# Editing a nanobody against an AlpA family regulator

Target, a bacterial AlpA family transcriptional regulator (possibly one domain of it): MSTSTSEGQILTIKQVADYLKVTERTIYRLAAAKRIPAFKVGGTWRFSRADIDSWIKQQSMEALDPSREEEYTGKSQINDGERK

Starting binder, a nanobody (VHH): EVQLVESGGGVVQPGGSLRLSCAASGFTITDYHMHWVRQAPGKGPEWVSSIISKEGRTLYADSVKGRFTISRDNSKNTLYLQMNSLRPEDTALYYCARTRWVLDPETITLKQDVYSSQGTLVTVSS

In silico complex, binder last:
């Protein structure tokens, strides 16, 4: 059994939802709001795996790299709380 | 109770290698996205690498790609970072984090719920 990962793979909403561990409705809403890289083929949403991976990197950088830590140089827990 | 405990930090010469471990308890690491983050002295935190929940796809910052490898051992509920070809600029406090994505329905934005460990120091110097 081969385990190689395809970088050129085109994903469906279900595959992206499974990948990100969110609901399909969440992915649909993000795509419709232009908040996740997506395109349409024949009226259905499709996603490039490479674009999704780049997007995940950007989301992770923003969540785990808060912009104003320079003045606080000691050891600290980094909890980036963009929550309500 | 949720815990993340790192080990494996230390002092190493340039070109050397270290392997960091992050043992998780209170949750299953494959249910979350797991990350390594580092913070160099006098700088803000910098994302290093991630392994994405069940499927285990790995992602790397450009600065470490080809030198660092994130992995996990699900039977030990432990996350690893293999760091090769270390450089003085890799000197930092390294910590692991878990995230889960939550949709904010009011703004249609994806937020991350983050829990982080305290960190282990890696020093690369002669």
């Amino acid at each position: 059994m081969s385990t190689s990962t395809s970088e050129g793979q085109i994903l469906t909403i279900k595959q992206v939802a499974d990948y990100l561990k969110v609901t399909e409705r969440t992915i649909y809403r993000l795509a419709a709001a232009k908040r996740i890289p997506a395109f349409k083929v024949g009226g259905t949403w499709r996603f490039s795996r490479a674009d999704i991976d780049s997007w995940i990197k950007q989301q992770s950088m923003e969540a785990l790299d808060p912009s104003r830590e320079e003045e606080y140089t000691g050891k600290s827990q980094i909890n980036d709380g963009e929550r309500k | 109770e949720v815990q993340l405990v790192e080990s494996g930090g230390g002092v190493v010469q340039p070109g050397g290698s270290l392997r960091l471990s992050c043992a998780a308890s209170g949750f299953t690491i494959t249910d979350y996205h797991m990350h390594w983050v580092r913070q160099a002295p006098g700088k803000g935190p910098e994302w290093v690498s991630s392994i994405i929940s069940k499927e285990g796809r790995t992602l790397y910052a450009d600065s470490v790609k080809g030198r660092f490898t994130i992995s996990r051992d699900n039977s030990k509920n432990t996350l690893y970072l293999q760091m090769n070809s270390l450089r003085p600029e890799d000197t930092a406090l390294y910590y692991c984090a878990r995230t889960r994505w939550v949709l904010d329905p009011e703004t249609i934005t994806l937020k991350q719920d983050v829990y982080s460990s305290q960190g282990t120091l890696v020093t690369v110097s002669s």

The site is largely helical. It includes target Asp18 to Val22, a patch from Thr26 to Arg35, and a helical stretch from Arg49 to Leu64. Numbering is sequential along each chain, not an antibody scheme. Every structure and every effect on binding here comes from computation rather than experiment. Each round edits the current lead, the best binder so far.

## Round 1

Q: Binder Val114 rests against target Leu64. Suppose p.Val114Tyr were present. Would predicted binding be poorer?

A: Yes, poorer, and the starting design remains the current lead. The variant has no reliable pose, so its contacts are unknown. Tyrosine may fit this spot less well than a compact, nonpolar valine.

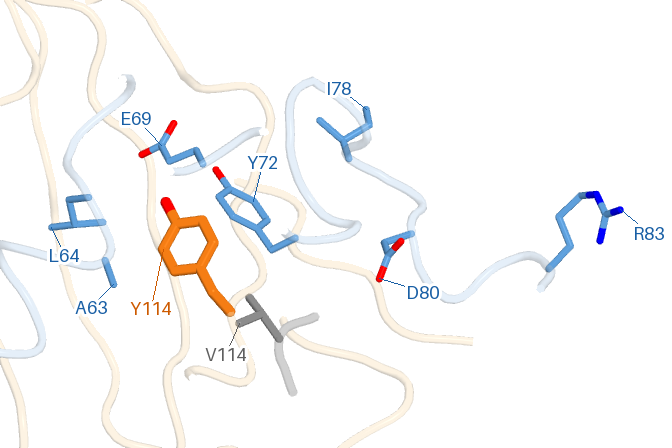
The p.Val114Tyr edit, with the old side chain gray, the new one orange, and target residues including Ala63 and Leu64 blue. Here and below, any dashes link polar atoms that lie close in one sampled model; the description keeps to bonds found in a majority of the models.

## Round 2

Q: Binder Leu110 sits against target Leu30 and Trp55. Judge the p.Leu110Phe variant: does modelled binding drop?

A: Yes, it drops, and Leu110 stays. The binder cannot be placed with confidence. Both side chains are hydrophobic, so the trouble may be the ring's size and rigidity.

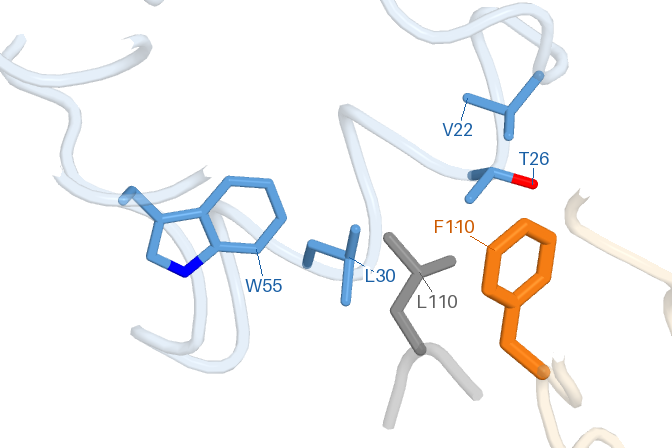
The p.Leu110Phe variant laid onto the earlier pose, with target Val22, Thr26, Leu30 and Trp55.

## Round 3

Q: Binder Gln112 hydrogen-bonds to the target backbone at Gln59 and touches target Ala63. What is the predicted binding outcome of p.Gln112Arg?

A: A reduction, so the edit is dropped. No dependable pose emerges, but a long, charged side chain may be awkward so close to the helix.

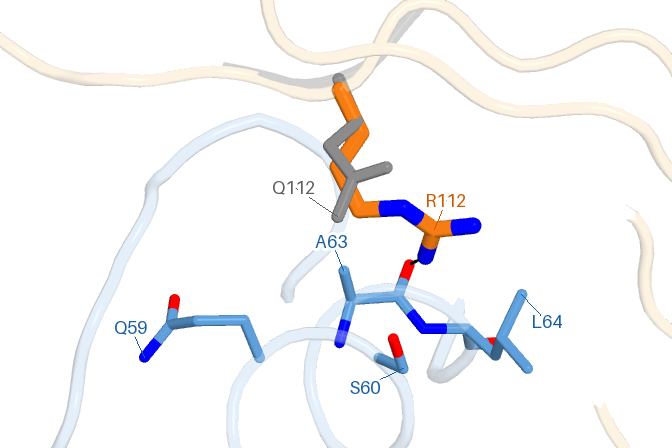
The p.Gln112Arg edit beside target Gln59, Ser60, Ala63 and Leu64.

## Round 4

Q: Binder Ser53 only grazes target Tyr19 and Lys21. Does p.Ser53Tyr compromise predicted binding relative to the current lead?

A: No, it is an improvement, and it is carried forward. Tyr53 hydrogen-bonds to the backbone of target Asp18 and lies against target Lys21, probably bridging a gap that serine cannot. Binder Asp31 gains a backbone hydrogen bond to that lysine, and the like charge of binder Lys54 is no longer close to it. Binder Leu103, however, loses touch with target Arg29 and Leu30.

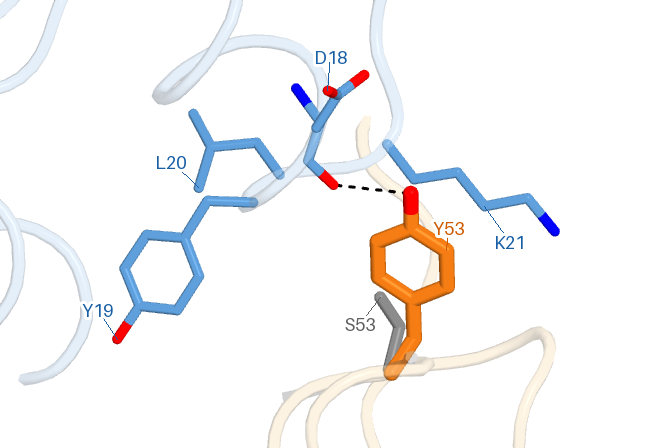
The p.Ser53Tyr edit with target Asp18, Tyr19, Leu20 and Lys21.

## Round 5

Q: Binder Leu59 nestles among target Asp53, Ile56 and Lys57. With p.Leu59Arg present, would the design be expected to bind more poorly?

A: Yes, far more poorly, and Leu59 stays. There is no trustworthy pose to inspect. Arginine could in principle pair with target Asp53, but it likely spoils a snug nonpolar fit and brings positive charge near target Lys57.

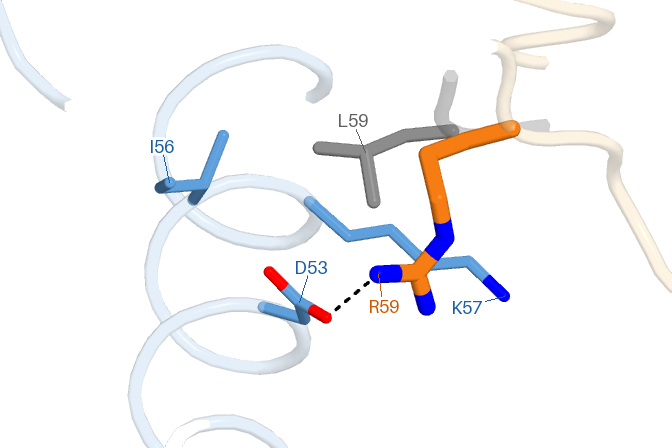
The p.Leu59Arg edit among target Asp53, Ile56 and Lys57.

## Round 6

Q: Binder Leu103 now contacts only target Thr26. Judge p.Leu103Phe: does computed binding drop?

A: No, it climbs, and the variant becomes the current lead. Phe103 touches target Thr26, Arg29 and Leu30, restoring the contacts lost in round 4. The broad ring plausibly covers more of this helix face.

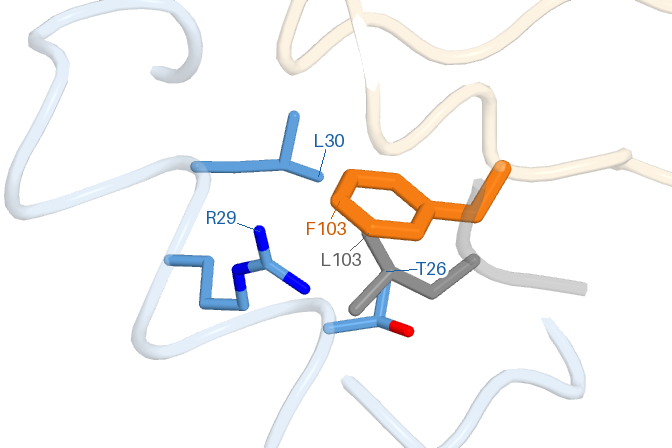
The p.Leu103Phe edit with target Thr26, Arg29 and Leu30.

## Round 7

Q: Binder Arg57 hydrogen-bonds to target Ser6 and Tyr19, forms a salt bridge with target Asp53, and presses against the like-charged target Arg49. Binder Gln112 touches target Ala63. What does p.Arg57Gln/p.Gln112Leu do to predicted binding?

A: It improves it, and both edits are kept. In a shifted pose, Gln57 touches only target Tyr19, Leu112 rests on target Ala63, and binder Tyr53 recovers a hydrogen bond to the target Asp18 backbone. Relief of charge repulsion may outweigh the lost polar bonds, and leucine may suit alanine's methyl group better. Neither edit can be credited alone.

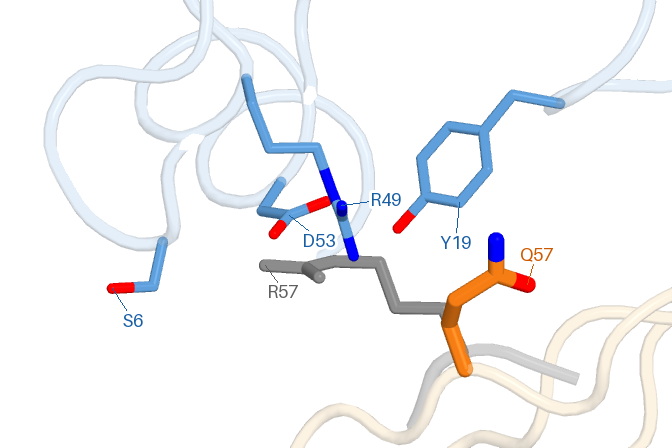
The p.Arg57Gln edit with target Ser6, Tyr19, Arg49 and Asp53.

## Round 8

Q: Binder Pro105 just brushes target Arg29. Does p.Pro105Asp compromise modelled binding?

A: Yes, severely, and proline stays. Asp105 finds no lasting partner, the pose moves, and binder Tyr53 loses its hydrogen bond to the target Asp18 backbone. Proline restricts the backbone, so its role may be to shape the binding loop.

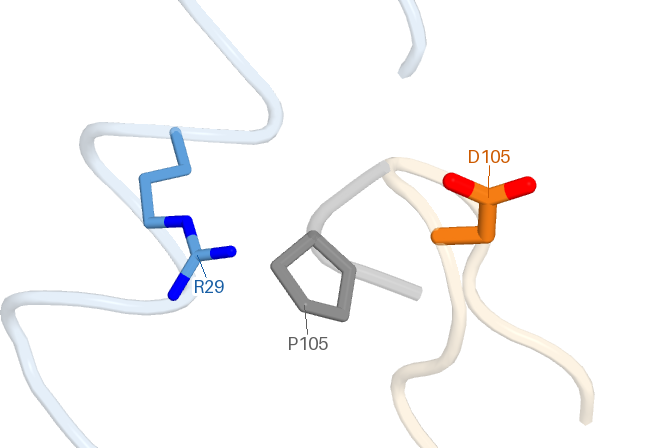
The p.Pro105Asp edit near target Arg29.

## Round 9

Q: Binder Tyr53 bonds to the target Asp18 backbone and leans on target Lys21. Suppose p.Tyr53Leu were present. Would predicted binding be poorer?

A: Yes, much poorer, so tyrosine is retained. Leu53 still touches Lys21 but has no hydroxyl for the hydrogen bond. Binder Asp31 also loses its bond to Lys21, and binder His33 loses its hold on target Leu20. Together with serine's result, this suggests the position needs both reach and a polar tip.

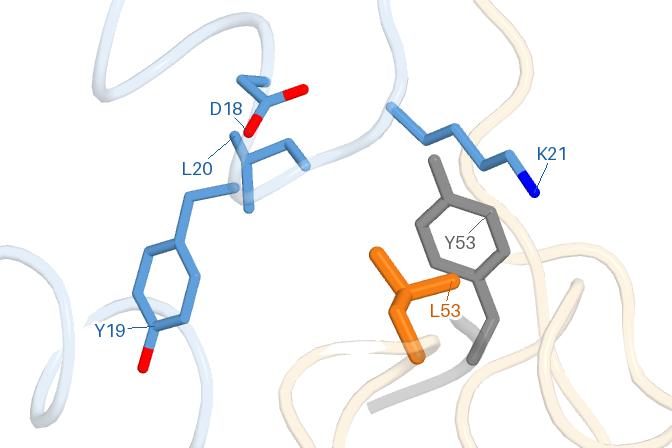
The p.Tyr53Leu edit with target Asp18, Tyr19, Leu20 and Lys21.

## Round 10

Q: Binder Lys54 forms a salt bridge with target Asp18, and binder Val114 touches target Leu64. Judge p.Lys54Tyr/p.Val114Asn: does expected binding drop?

A: Yes, it drops sharply, and neither edit is kept. The pose is too uncertain to read. Removing the salt bridge or placing a polar amide beside Leu64 could each be costly, and this round cannot separate them.

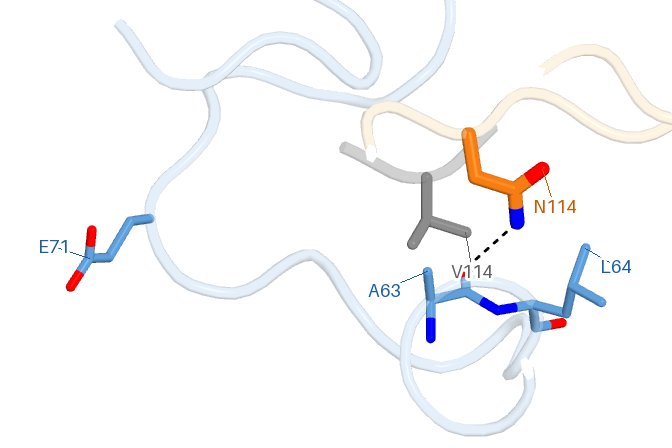
The p.Val114Asn edit with target Ala63, Leu64 and Glu71.

## Round 11

Q: Binder Trp101 contacts target Leu20, Val22, Trp55 and Gln59. What is the computed binding outcome of p.Trp101Met?

A: A reduction, leaving the current lead unchanged. The binder repositions, and Met101 keeps only the Leu20 contact, although binder Ile52 now reaches target Ile56 and binder Tyr53 reaches target Tyr19. A slim, flexible chain probably fills this hydrophobic patch less well than an aromatic ring.

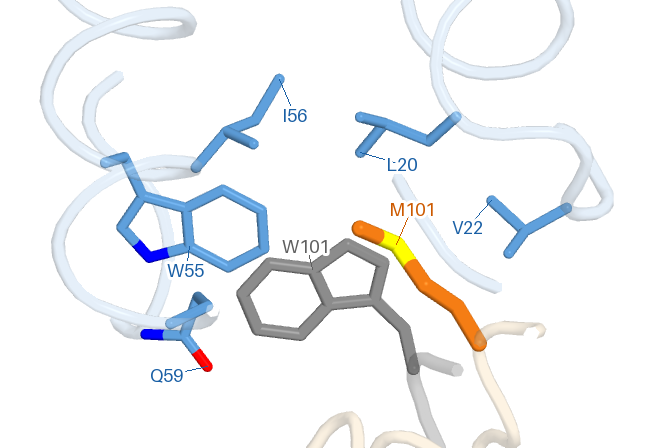
The p.Trp101Met edit with target Leu20, Val22, Trp55, Ile56 and Gln59.

## Round 12

Q: Binder His35 touches target Leu64. Does p.His35Trp compromise predicted binding relative to the current lead?

A: No, it roughly matches it, and His35 stays. Trp35 touches target Ser60 as well as Leu64. As the pose adjusts, binder Pro45 gains contact with Leu64 and binder Val114 loses it, so gains and losses may cancel.

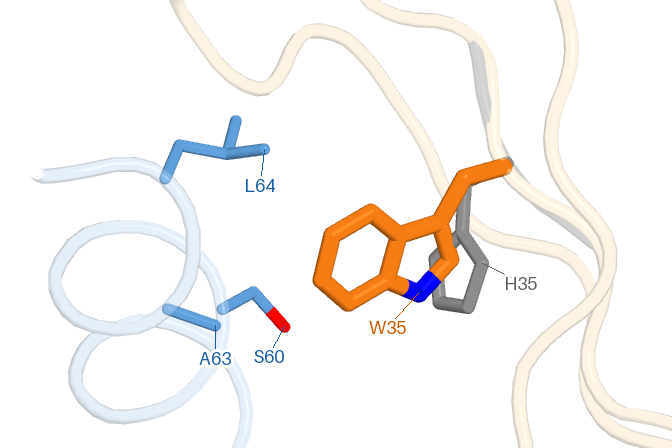
The p.His35Trp edit, with the old binder laid onto the new pose, beside target Ser60, Ala63 and Leu64.

## Round 13

Q: Binder Ser50 scarcely reaches target Ser60, while binder Trp101 lies against target Leu20, Val22, Trp55 and Gln59. Would p.Ser50Val/p.Trp101Phe make this a poorer binder in the prediction?

A: No, a better one, and both edits join the current lead. Val50 makes no consistent target contact, and Phe101 keeps Leu20, Trp55 and Gln59. Binder Leu110 picks up target Val22 and binder Thr109 meets target Arg35, while binder Ile108 leaves target Leu30. The smaller ring may let the loop settle, but valine could also help indirectly.

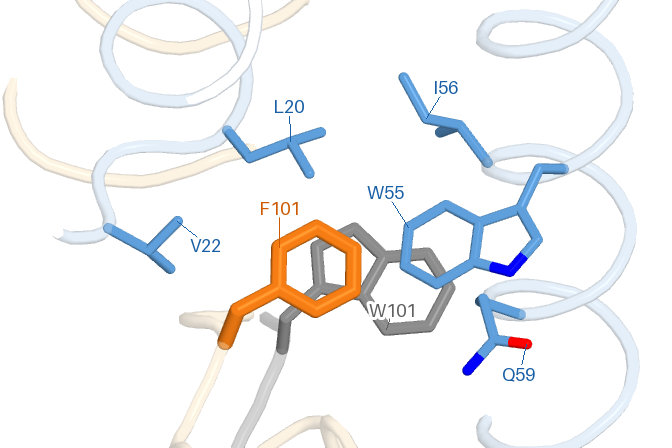
The p.Trp101Phe edit with target Leu20, Val22, Trp55, Ile56 and Gln59.

## Round 14

Q: Binder Leu59 contacts target Asp53, Ile56 and Lys57, and binder Leu112 contacts target Gln59 and Ala63. Judge p.Leu59Val/p.Leu112Gly: does modelled binding drop?

A: Yes, steeply, and both leucines stay. Val59 only skims target Tyr19, Asp53 and Lys57, and Gly112 hardly meets Ala63. Binder Phe101, Thr109 and Leu110 lose target Trp55, Arg35 and Thr26, respectively. The shorter residues probably leave gaps, though each edit's share is unknown.

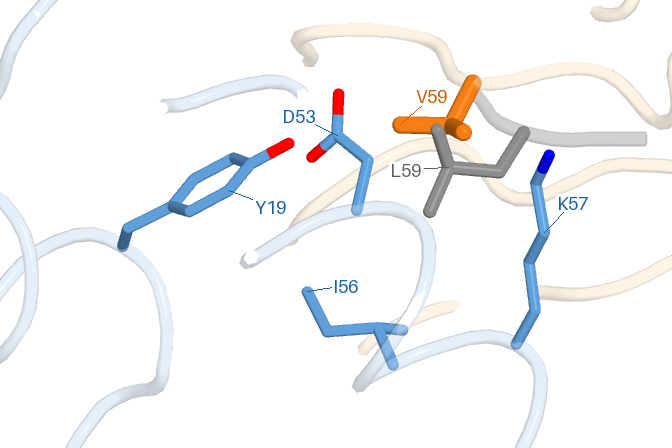
The p.Leu59Val edit with target Tyr19, Asp53, Ile56 and Lys57.

## Round 15

Q: Binder Ile52 sits against target Tyr19 and Ile56. What is the predicted binding outcome of p.Ile52Tyr?

A: A large reduction, so Ile52 remains. Tyr52 has the same partners, so its own contacts do not explain the result. Its bulk may disturb packing elsewhere: binder Phe101, Thr109 and Leu110 part from target Trp55, Arg35 and Val22, respectively.

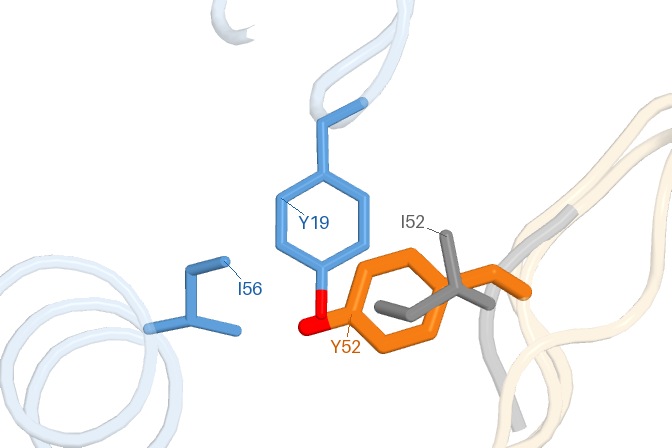
The p.Ile52Tyr edit beside target Tyr19 and Ile56.

## Round 16

Q: The backbone of binder Asp31 hydrogen-bonds to target Lys21, and binder Thr109 touches target Arg35. Does p.Asp31Tyr/p.Thr109Ser compromise computed binding?

A: No, it is about level with the current lead, which stays. The pose shifts, Tyr31 keeps the backbone bond, and Ser109 merely grazes target Leu30. A backbone bond can survive a change of side chain, and the Arg35 contact may matter little, unless the edits offset each other.

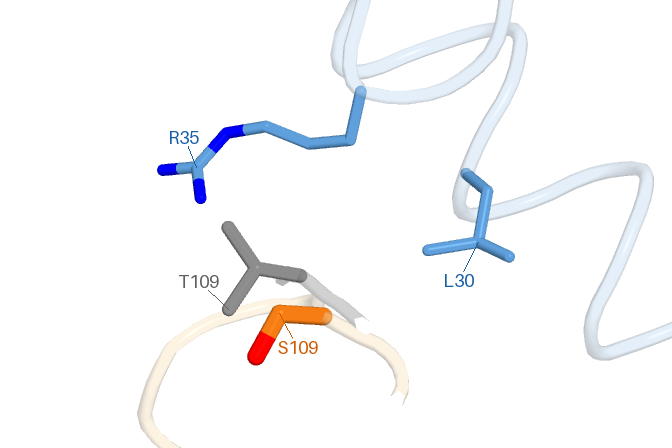
The p.Thr109Ser edit with target Leu30 and Arg35.

## Round 17

Q: Binder His33 touches target Leu20 and hydrogen-bonds to its backbone. Suppose p.His33Phe were present. Would predicted binding be poorer?

A: Yes, poorer, and histidine is kept. Phe33 touches target Leu20 and Ile56, but its ring cannot make the hydrogen bond. Binder Tyr53 trades target Asp18 for Tyr19 and Leu20, bonding to the latter's backbone, and binder Asp31 loses its bond to target Lys21. Histidine seems to organize a polar network that extra packing does not replace.

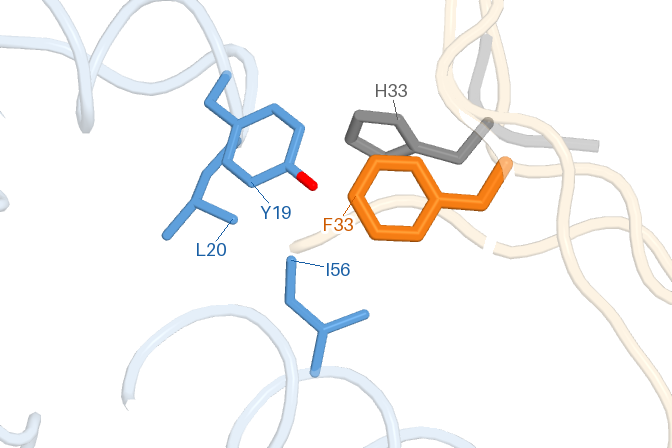
The p.His33Phe edit with target Tyr19, Leu20 and Ile56.

## The final design

The best design overall comes from round 13: EVQLVESGGGVVQPGGSLRLSCAASGFTITDYHMHWVRQAPGKGPEWVSVIIYKEGQTLYADSVKGRFTISRDNSKNTLYLQMNSLRPEDTALYYCARTRFVFDPETITLKLDVYSSQGTLVTVSS

It carries p.Ser50Val/p.Ser53Tyr/p.Arg57Gln/p.Trp101Phe/p.Leu103Phe/p.Gln112Leu. It is predicted to bind far better than the starting design, with a confidently modelled interface.

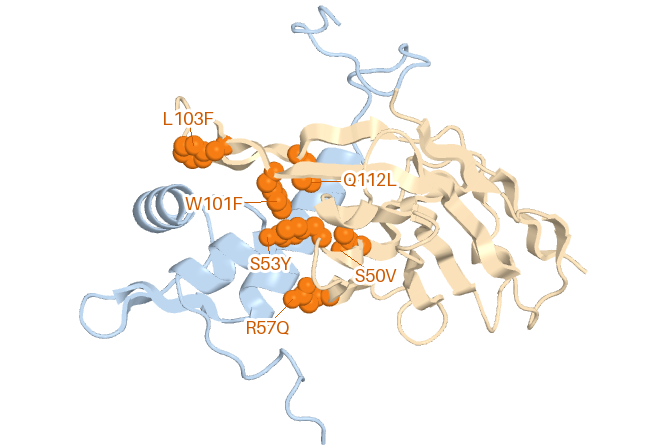
The whole final complex, with the target pale blue, the binder pale orange, and side chains that differ from the start as orange spheres.

## What this target wants

The predictions favor closely fitted hydrophobic side chains. Phenylalanine suits binder position 101, against target Leu20, Trp55 and Gln59, and position 103, against target Thr26, Arg29 and Leu30. Aliphatic residues fare best at other packing positions: binder Ile52 and Leu59 around target Ile56, binder Leu110 by target Leu30 and Trp55, and binder Val114 on target Leu64.

Along target Asp18 to Lys21, they favor rings that can hydrogen-bond, namely binder His33 and Tyr53, with binder Lys54 nearby pairing with Asp18. They also favor keeping binder Pro105, probably for loop shape. Binder Val50, Gln57, Phe101 and Leu112 are supported only as members of paired edits.

The predictions argue against arginine at binder positions 59 and 112, aromatic bulk at 52, 110 and 114, methionine at 101, shortening 59 and 112 together, and purely nonpolar replacements at 33 and 53.